Designing a minibinder against a Caulobacter DUF995 protein

Our starting design is a minibinder of 66 residues that lays four strands against its target, a DUF995 domain-containing protein from an unclassified Caulobacter. The site it covers is mostly strands and loops. Every structure and binding effect here is inferred by computation, and none has been measured.

The target, possibly one domain of the full protein: MICVAGPAAAQEQTPENAQKFVAQIAGLGQLVYAWRSTGSGGFEQGVYRDETGNQRYFDKAVAPLWDVSATGSCLTKFHYQRTTYGRTVGTADADGTIIWRNVAAVKAENAYVYVDESAGGYQLFHRFTLPNAALATRIAYAMEFLRVSCDATQGTGF

The starting design: DDDKMEIETLVDIEFDDGRRLVIIRTKYPYKEDDENMVLYRYFIKLYDKDGKILFEGKFDVIVKDN

Modelled complex:
């Protein structure tokens, strides 16, 4: 069980403190990252057809992200492992980002948090896996706070 | 107004066997510590002859905007 008393001890809910909470959980290795885009397979497997038309699968890297940092209140930067497919299966370190003002939805479901980015007709779907549903709910709350805060600061309107 | 996200198709080619390679780049300018920065995301998709995705990749690249 991960104690999350630190974020609860923060008395002010700010975008900066929401980013810090996400970074704290990631620093414990407890924020497992996967992604997909429009038209792809799933978060954990893609679909491949060989030259005879037989459907095959390949595993996507699903691993804890690290080095989470913030630029202002509206961009989160991190590193993650990307699966490489060549003569051997391996991984490579890669940069990842979330642009909070482009996030259309944040949803917790069990131990998963889904963050849906939409920009200019292209969609990027982030999934974070937490150790348990309670922590996932807290992370989703912080991420929703970031989304709403960044939407409001862009003056997007009603 | 201030929608700075740009999308560009860098590659869209069809191989002789019917496979198709598409590479899309998105461009997001932003500021960091008074420096102008650009976040590029590259989305790579390879399709079989029937339009099914064979491979999908994504890379984020951050550079200073000189």
């Amino acid at each position: 069980m991960i104690c999350v008393a630190g974020p609860a001890a923060a008395q002010e809910q700010t975008p900066e403190n929401a980013q810090k909470f996400v970074a704290q959980i990631a620093g414990l290795g407890q924020l497992v990252y996967a992604w997909r885009s429009t038209g792809s397979g799933g978060f954990e497997q893609g679909v491949y057809r060989d030259e005879t038309g037989n459907q095959r699968y390949f595993d996507k890297a699903v691993a804890p992200l690290w080095d989470v940092s913030a630029t202002g209140s509206c961009l989160t930067k991190f590193h993650y492992q990307r699966t490489t497919y060549g003569r051997t299966v391996g991984t490579a370190d890669a940069d990842g980002t979330i642009i909070w003002r482009n996030v259309a939805a944040v949803k917790a479901e069990n131990a998963y948090v889904y963050v849906d980015e939409s920009a200019g007709g292209y969609q990027l779907f982030h999934r974070f896996t937490l150790p348990n549903a309670a922590l996932a709910t807290r992370i989703a709350y912080a991420m929703e706070f970031l989304r709403v805060s960044c939407d409001a600061t862009q003056g997007t309107g009603f | 107004d201030d929608d700075k996200m740009e999308i560009e198709t860098l590659v869209d080619i069809e191989f002789d066997d019917g496979r198709r390679l598409v590479i899309i780049r998105t461009k997001y300018p932003y500021k960091e510590d008074d420096e102008n920065m650009v976040l590029y995301r590259y989305f790579i998709k390879l399709y079989d002859k029937d339009g099914k995705i064979l491979f999908e990749g994504k890379f984020d690249v951050i550079v200073k905007d000189n």

From the binder's third strand, Arg41 hydrogen-bonds to target Thr97, lies against target Ile99 and Leu124, and forms a salt bridge with target Glu117. Nearby, binder Phe43 meets target Tyr122. The second strand reaches target Leu75 and Lys77, while the fourth runs past target Trp35, Ser37 and Arg82. Every substitution is in the binder, and each candidate is built from, and compared with, the best design so far.

1. We begin with phenylalanine in place of Arg41 and proline in place of Glu56, which touches target Trp35 and hydrogen-bonds to target Ser37. The result is a large predicted loss, with no reliable placement of the binder. Neither newcomer can reproduce the old side chain's hydrogen bonds, so either could be responsible.

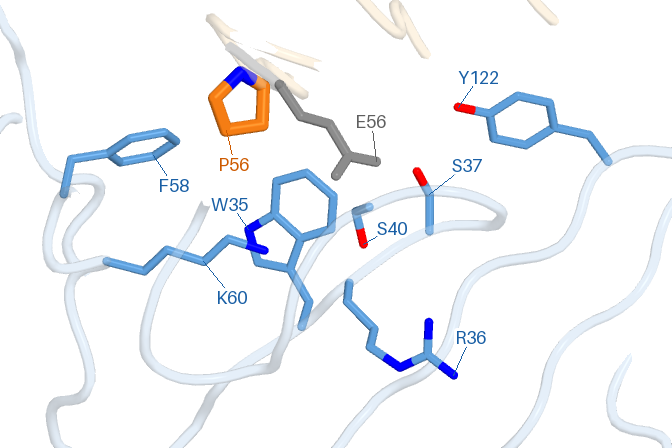
Proline in place of Glu56, overlaid on the earlier pose near target Trp35 and Ser37, with the old side chain gray, the new one orange and target residues blue. Only one of the repeated predictions is pictured each time, with dashes for its possible hydrogen bonds; some don't hold up in repeat predictions, and the text doesn't count them.

2. Next comes isoleucine in place of Met5, a loop residue touching target Ala119, with threonine in place of Tyr30, which rests on target Leu75 from the second strand. Computed binding goes down sharply, and the binder's position becomes uncertain. Threonine may be too short to cover the leucine, though the loop change could also matter.

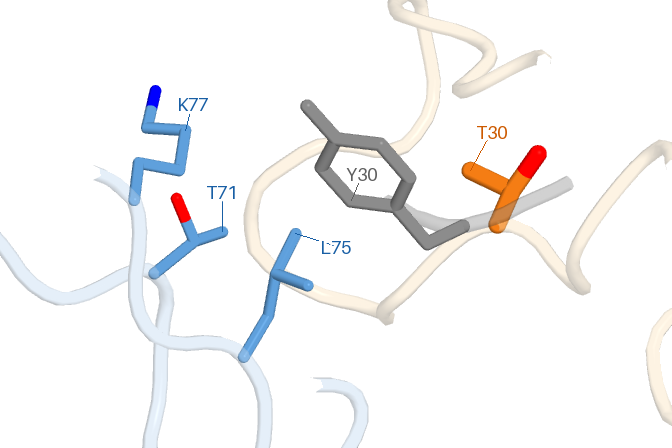
Threonine in place of Tyr30, overlaid on the earlier pose near target Leu75.

3. This candidate has histidine in place of Met5, beside target Ala119, and isoleucine in place of Glu32, which hydrogen-bonds to target Thr71 and pairs with target Lys77. It comes out behind in the prediction, without a dependable structure for the complex. Removing the charge that complements the lysine is one plausible cost.

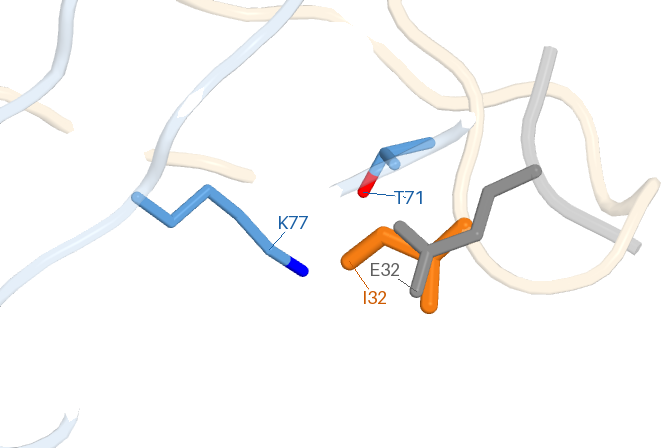
Isoleucine in place of Glu32, overlaid on the earlier pose near target Thr71 and Lys77.

4. Now consider leucine in place of Thr26, a second-strand residue with no lasting target contact, and proline in place of Lys58, which touches target Trp35 and Leu124 and hydrogen-bonds to target Tyr80. Predicted affinity increases, and both substitutions are kept. Leu26 reaches target Ile99, while Pro58 still fits against the tryptophan and leucine. Added hydrophobic contact may outweigh the hydrogen bonds given up, but we cannot credit either change alone.

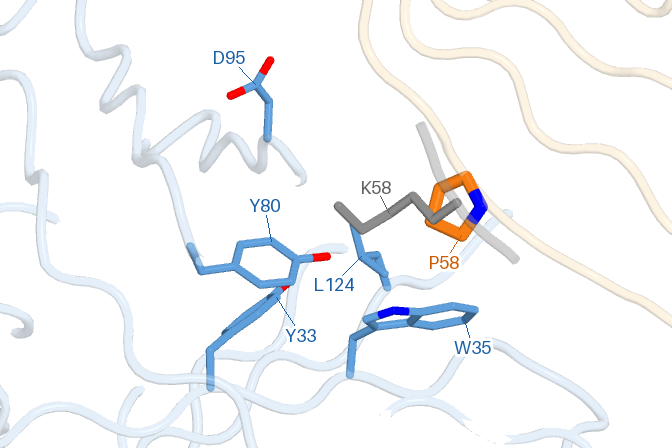
Proline in place of Lys58, with target Trp35, Tyr80 and Leu124.

5. Here we have tryptophan in place of Asp3, a loop residue grazing target Arg101, and leucine in place of Lys31, which brushes target Ser73. The predicted loss is large, and no convincing arrangement emerges. Both substitutions trade charge for hydrophobicity, but such faint contacts do not explain the result.

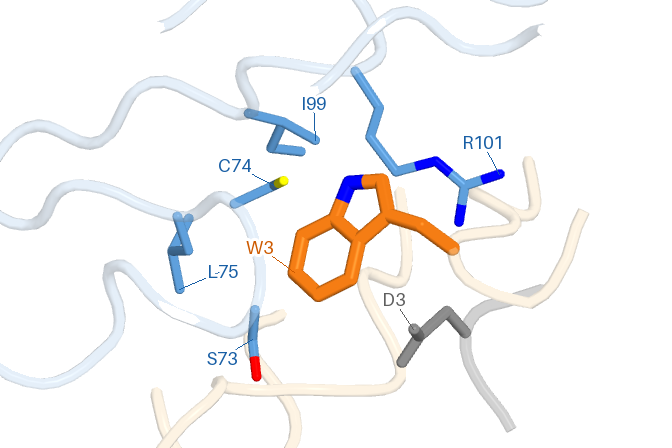
Tryptophan in place of Asp3, overlaid on the earlier pose near target Arg101.

6. With glutamine in place of Leu26, which sits on target Ile99, comes alanine in place of Asp48, a loop residue with no regular target partner. Computed binding goes down. Gln26 leaves the isoleucine and hydrogen-bonds to the backbone of target Ala119, while Ala48 stays out of contact. The polar bond seems a poor exchange for hydrophobic packing.

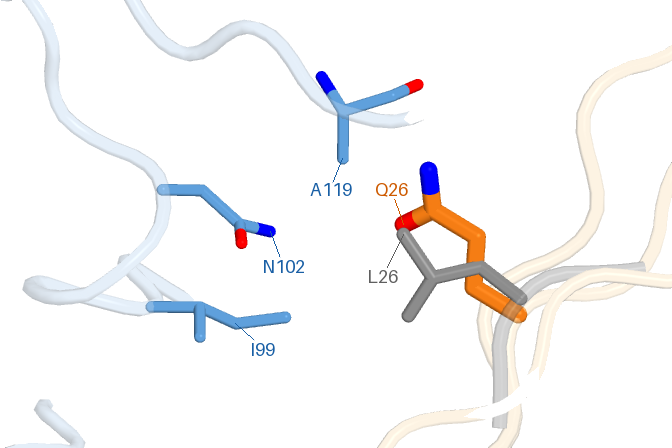
Glutamine in place of Leu26, with target Ile99 and Ala119.

7. Take asparagine in place of Tyr28, which covers target Leu75 and Ile99 and bonds to the backbone of target Ser73, plus isoleucine in place of Arg41, the partner of target Thr97 and Glu117. This comes out far behind in the prediction, with no settled binding mode. Dismantling the arginine's polar network is a likely cause, although position 28 also loses its ring.

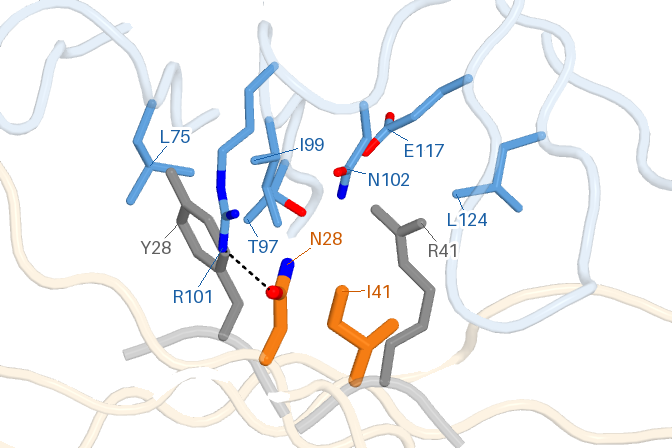
Asparagine in place of Tyr28 and isoleucine in place of Arg41, with target Thr97, Ile99 and Glu117.

8. The next candidate puts leucine in place of Tyr28, over that same patch, and aspartate in place of Gly57, which skims target Trp35 from the fourth strand. We get a predicted gain, and both carry forward. Leu28 keeps contact with target Ile99, and Asp57 forms a salt bridge with target Arg82. An aliphatic side chain apparently suffices at 28, and the new charge pair may help.

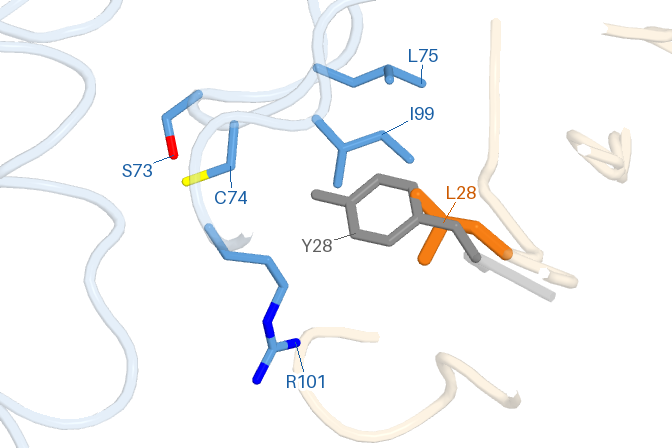
Leucine in place of Tyr28, with target Ser73, Leu75 and Ile99.

9. We turn to phenylalanine in place of Met5, now against target Asn102, and arginine in place of Phe43, against target Tyr122. Predicted affinity decreases steeply. Phe5 shifts to target Arg101, while Arg43 keeps the tyrosine contact and bonds to the backbone of target Gln123. However, binder Arg41 loses target Leu124, and binder Glu56 loses its backbone pairing with target Gly39, suggesting a wider disturbance.

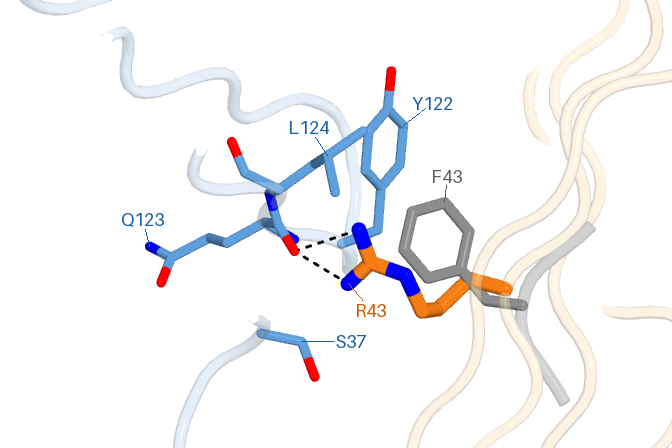
Arginine in place of Phe43, with target Tyr122 and Gln123.

10. On the fourth strand, we have serine in place of Asp60, which hydrogen-bonds to the side chain and backbone of target Thr97, and glutamate in place of Ile62, which touches target Asp95. Computed binding goes down a long way. Ser60 holds only the threonine's side chain, and Glu62 gains a salt bridge with target Lys77. The missing backbone bond may be costly, as may an acid near target Asp95.

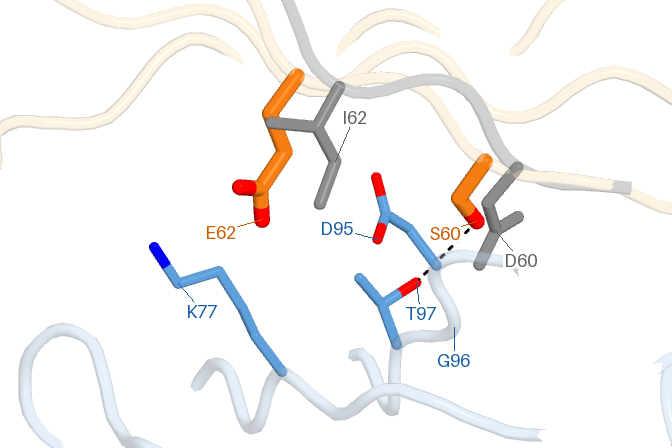
Serine in place of Asp60 and glutamate in place of Ile62, with target Lys77, Asp95 and Thr97.

11. The same strand now receives lysine in place of Leu54, which leans on target Arg49, and phenylalanine in place of Asp57, the partner of target Arg82. Predicted affinity is about unchanged, and neither is kept. Lys54 adds hydrogen bonds to the target backbone at Arg49 and Asp50, and Phe57 lies against target Arg82 and Tyr85. Either these compensate for the lost salt bridge, or that bridge contributes little.

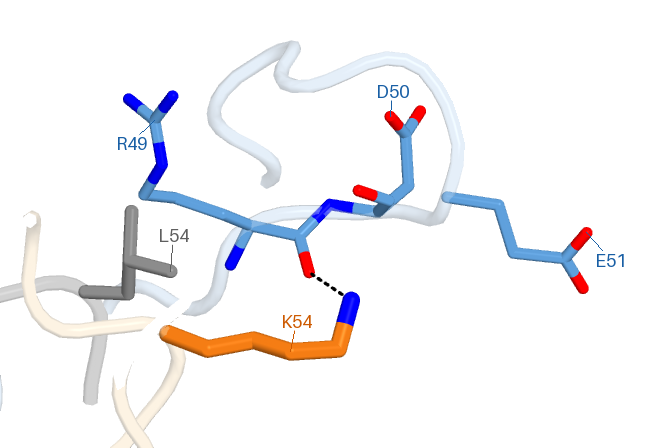
Lysine in place of Leu54, with target Arg49 and Asp50.

12. Next is glutamate in place of Tyr30, which now spans target Thr71, Leu75 and Lys77, with asparagine in place of Phe59, only just touching target Arg82. A large predicted loss follows, leaving the complex poorly defined. Even with a lysine nearby, an acid probably cannot replace the tyrosine's broad surface. Losing Phe59 might also affect the binder's own fold.

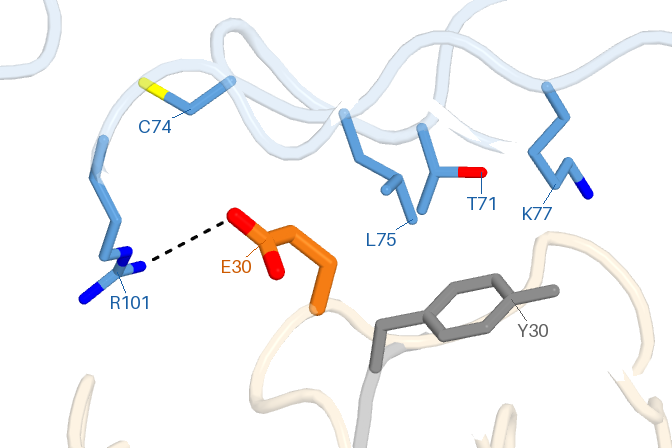
Glutamate in place of Tyr30, with target Thr71, Leu75 and Lys77.

13. Arginine in place of Phe43, at target Tyr122, returns alongside valine in place of Ile62, at target Asp95. The candidate comes out far behind in the prediction. Val62 hardly reaches the aspartate, and Arg43 again bonds to the backbone of target Gln123. The losses at target Leu124 and Gly39 seen in candidate 9 recur, which points toward the shared arginine without isolating it.

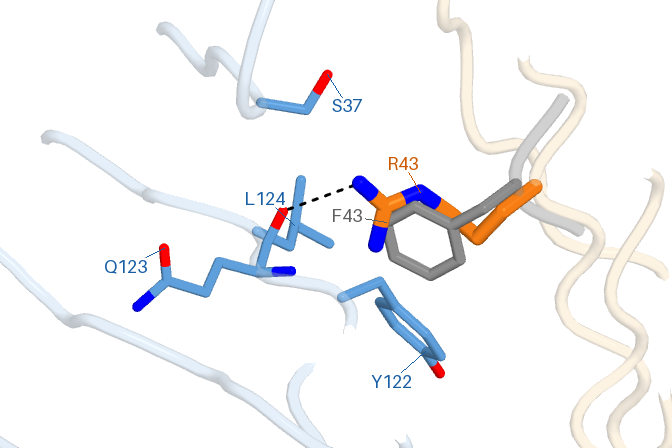
Arginine in place of Phe43, with target Tyr122, Gln123 and Leu124.

14. Here leucine in place of Ile7, which meets target Ala119 and Gly120 from the first strand, accompanies threonine in place of Ile62, beside target Asp95. Predicted affinity decreases. Leu7 lies on target Gly120 and Tyr122, while Thr62 merely grazes target Lys77. A smaller residue at 62 may give up useful packing. The same contacts at target Leu124 and Gly39 disappear here too, so those losses are not unique to Arg43.

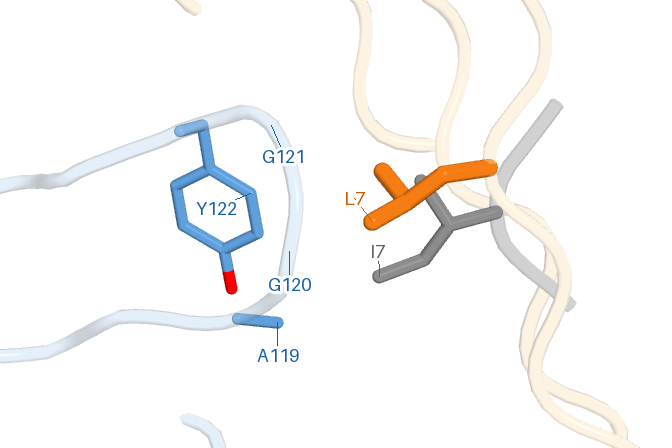
Leucine in place of Ile7, with target Ala119, Gly120 and Tyr122.

15. Now we have aspartate in place of Phe43, the neighbor of target Tyr122, and glutamate in place of Phe59, at the fringe of target Arg82. Computed binding goes down heavily, and the binder cannot be placed with confidence. Burying a carboxylate where an aromatic ring sat is probably expensive, though either substitution could contribute.

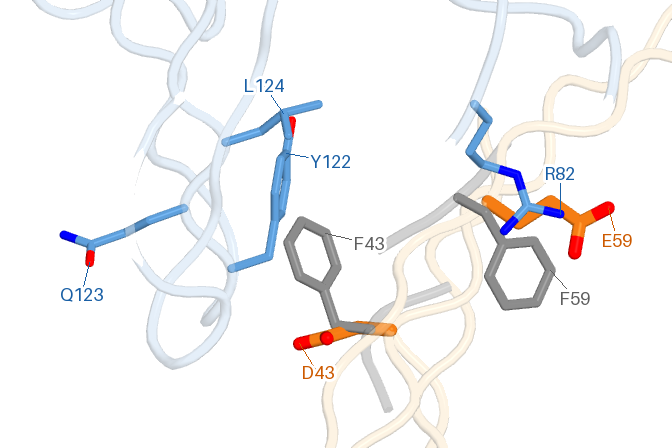
Aspartate in place of Phe43 and glutamate in place of Phe59, with target Arg82 and Tyr122.

16. Consider glutamine in place of Met5, which touches target Asn102, and arginine in place of Lys45, which hydrogen-bonds from the third strand to the backbone of target Gly121. The predicted gain is large, making this the best design so far. Gln5 hydrogen-bonds to the asparagine, and Arg45 lies against target Tyr122, which binder Ile24 also regains. Amides pair well, and arginine's flat, charged end suits an aromatic ring, so both changes may help.

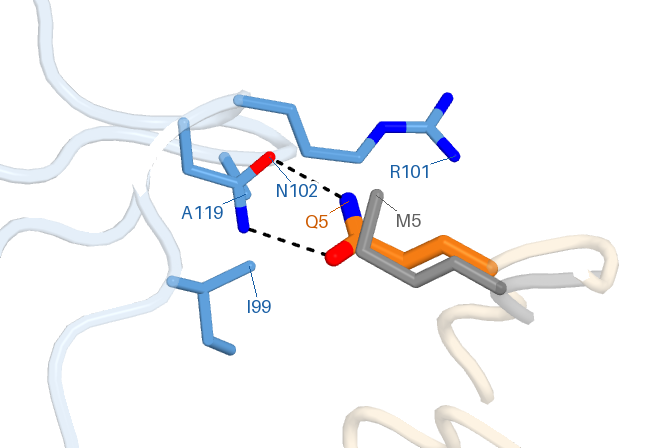
Glutamine in place of Met5, with target Arg101 and Asn102.

17. This candidate carries glutamine in place of Lys31, which brushes target Thr71, and tyrosine in place of Phe43, which rests on target Tyr122 and Gln123. It comes out behind in the prediction. Gln31 remains peripheral, and Tyr43 keeps the ring's contacts while bonding to the backbone of target Gln123. Yet binder Glu32 loses its salt bridge and binder Arg41 leaves target Ile99, so accommodating the hydroxyl may shift the interface.

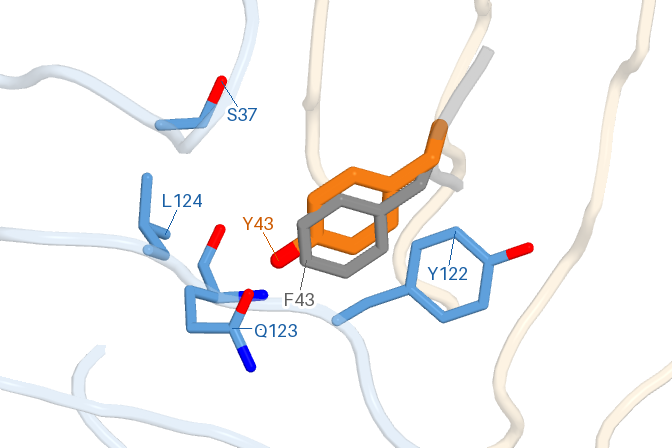
Tyrosine in place of Phe43, with target Tyr122 and Gln123.

18. We move to methionine in place of Ile7, against target Ala119, and glutamate in place of Val22, which scarcely reaches target Tyr122. Computed binding stays about level, and neither is adopted. Met7 touches both target residues, and Glu22 hydrogen-bonds to the tyrosine. The cost of ordering these flexible side chains may cancel their extra contacts.

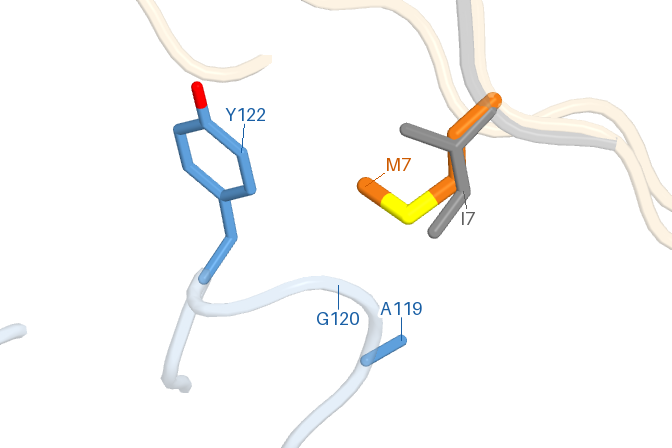
Methionine in place of Ile7, with target Ala119 and Tyr122.

19. Take aspartate in place of Glu32, which touches target Thr71 and pairs with target Lys77, and serine in place of Glu56, which hydrogen-bonds along the target loop at Ser37, Thr38 and Gly39. Predicted affinity decreases greatly. Asp32 keeps the threonine but loses the salt bridge, and Ser56 holds only target Ser37. Both replacements are polar, but they appear too short.

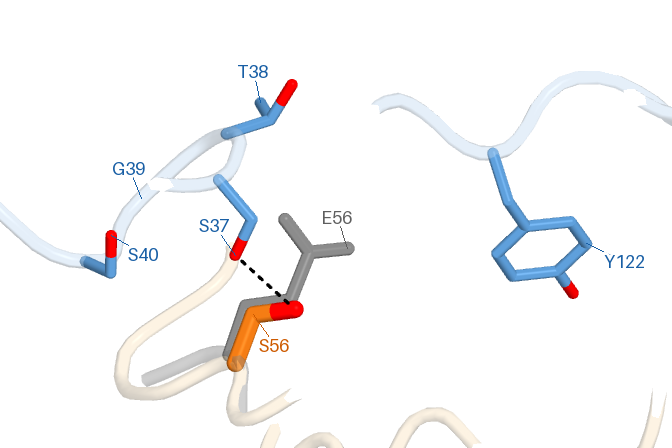
Serine in place of Glu56, with target Ser37, Thr38 and Gly39.

The best design overall is candidate 16, which comes out far ahead of the start in the prediction and has a confidently modelled interface. It carries glutamine in place of Met5, leucine in place of both Thr26 and Tyr28, arginine in place of Lys45, aspartate in place of Gly57 and proline in place of Lys58.

Its sequence: DDDKQEIETLVDIEFDDGRRLVIIRLKLPYKEDDENMVLYRYFIRLYDKDGKILFEDPFDVIVKDN

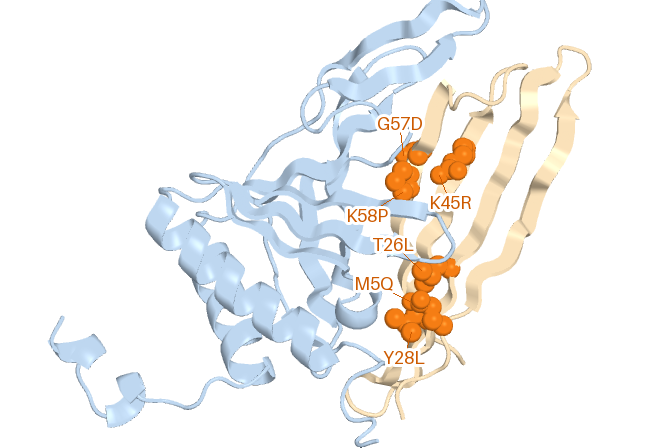
The final complex, with the target pale blue, the binder pale orange and side chains that differ from the start as orange spheres.

So what does this target want? Because the substitutions come in pairs, lessons about single positions remain inferences. The predictions favor a polar center, with binder Arg41 and Asp60 holding target Thr97 and the arginine pairing with target Glu117. Around it they favor hydrophobic cover: leucines at binder positions 26 and 28 over target Ile99, tyrosine at 30 over target Leu75, and phenylalanine at 43, joined by arginine at 45, against target Tyr122. Farther out, they favor polar side chains with enough reach: glutamine at 5 for target Asn102, glutamate at 32 for target Lys77, and glutamate at 56 for the target loop around Ser37. Proline at 58 fits against target Trp35, while positions 22, 54 and 57 seem to allow some variety.

The predictions argue against replacing binder Arg41, putting a charge or hydroxyl at 43, or shortening the side chains at 30, 32, 56, 60 and 62. Above all, they favor preserving established contacts, since a new hydrogen bond or salt bridge often accompanies a predicted loss when contacts elsewhere give way.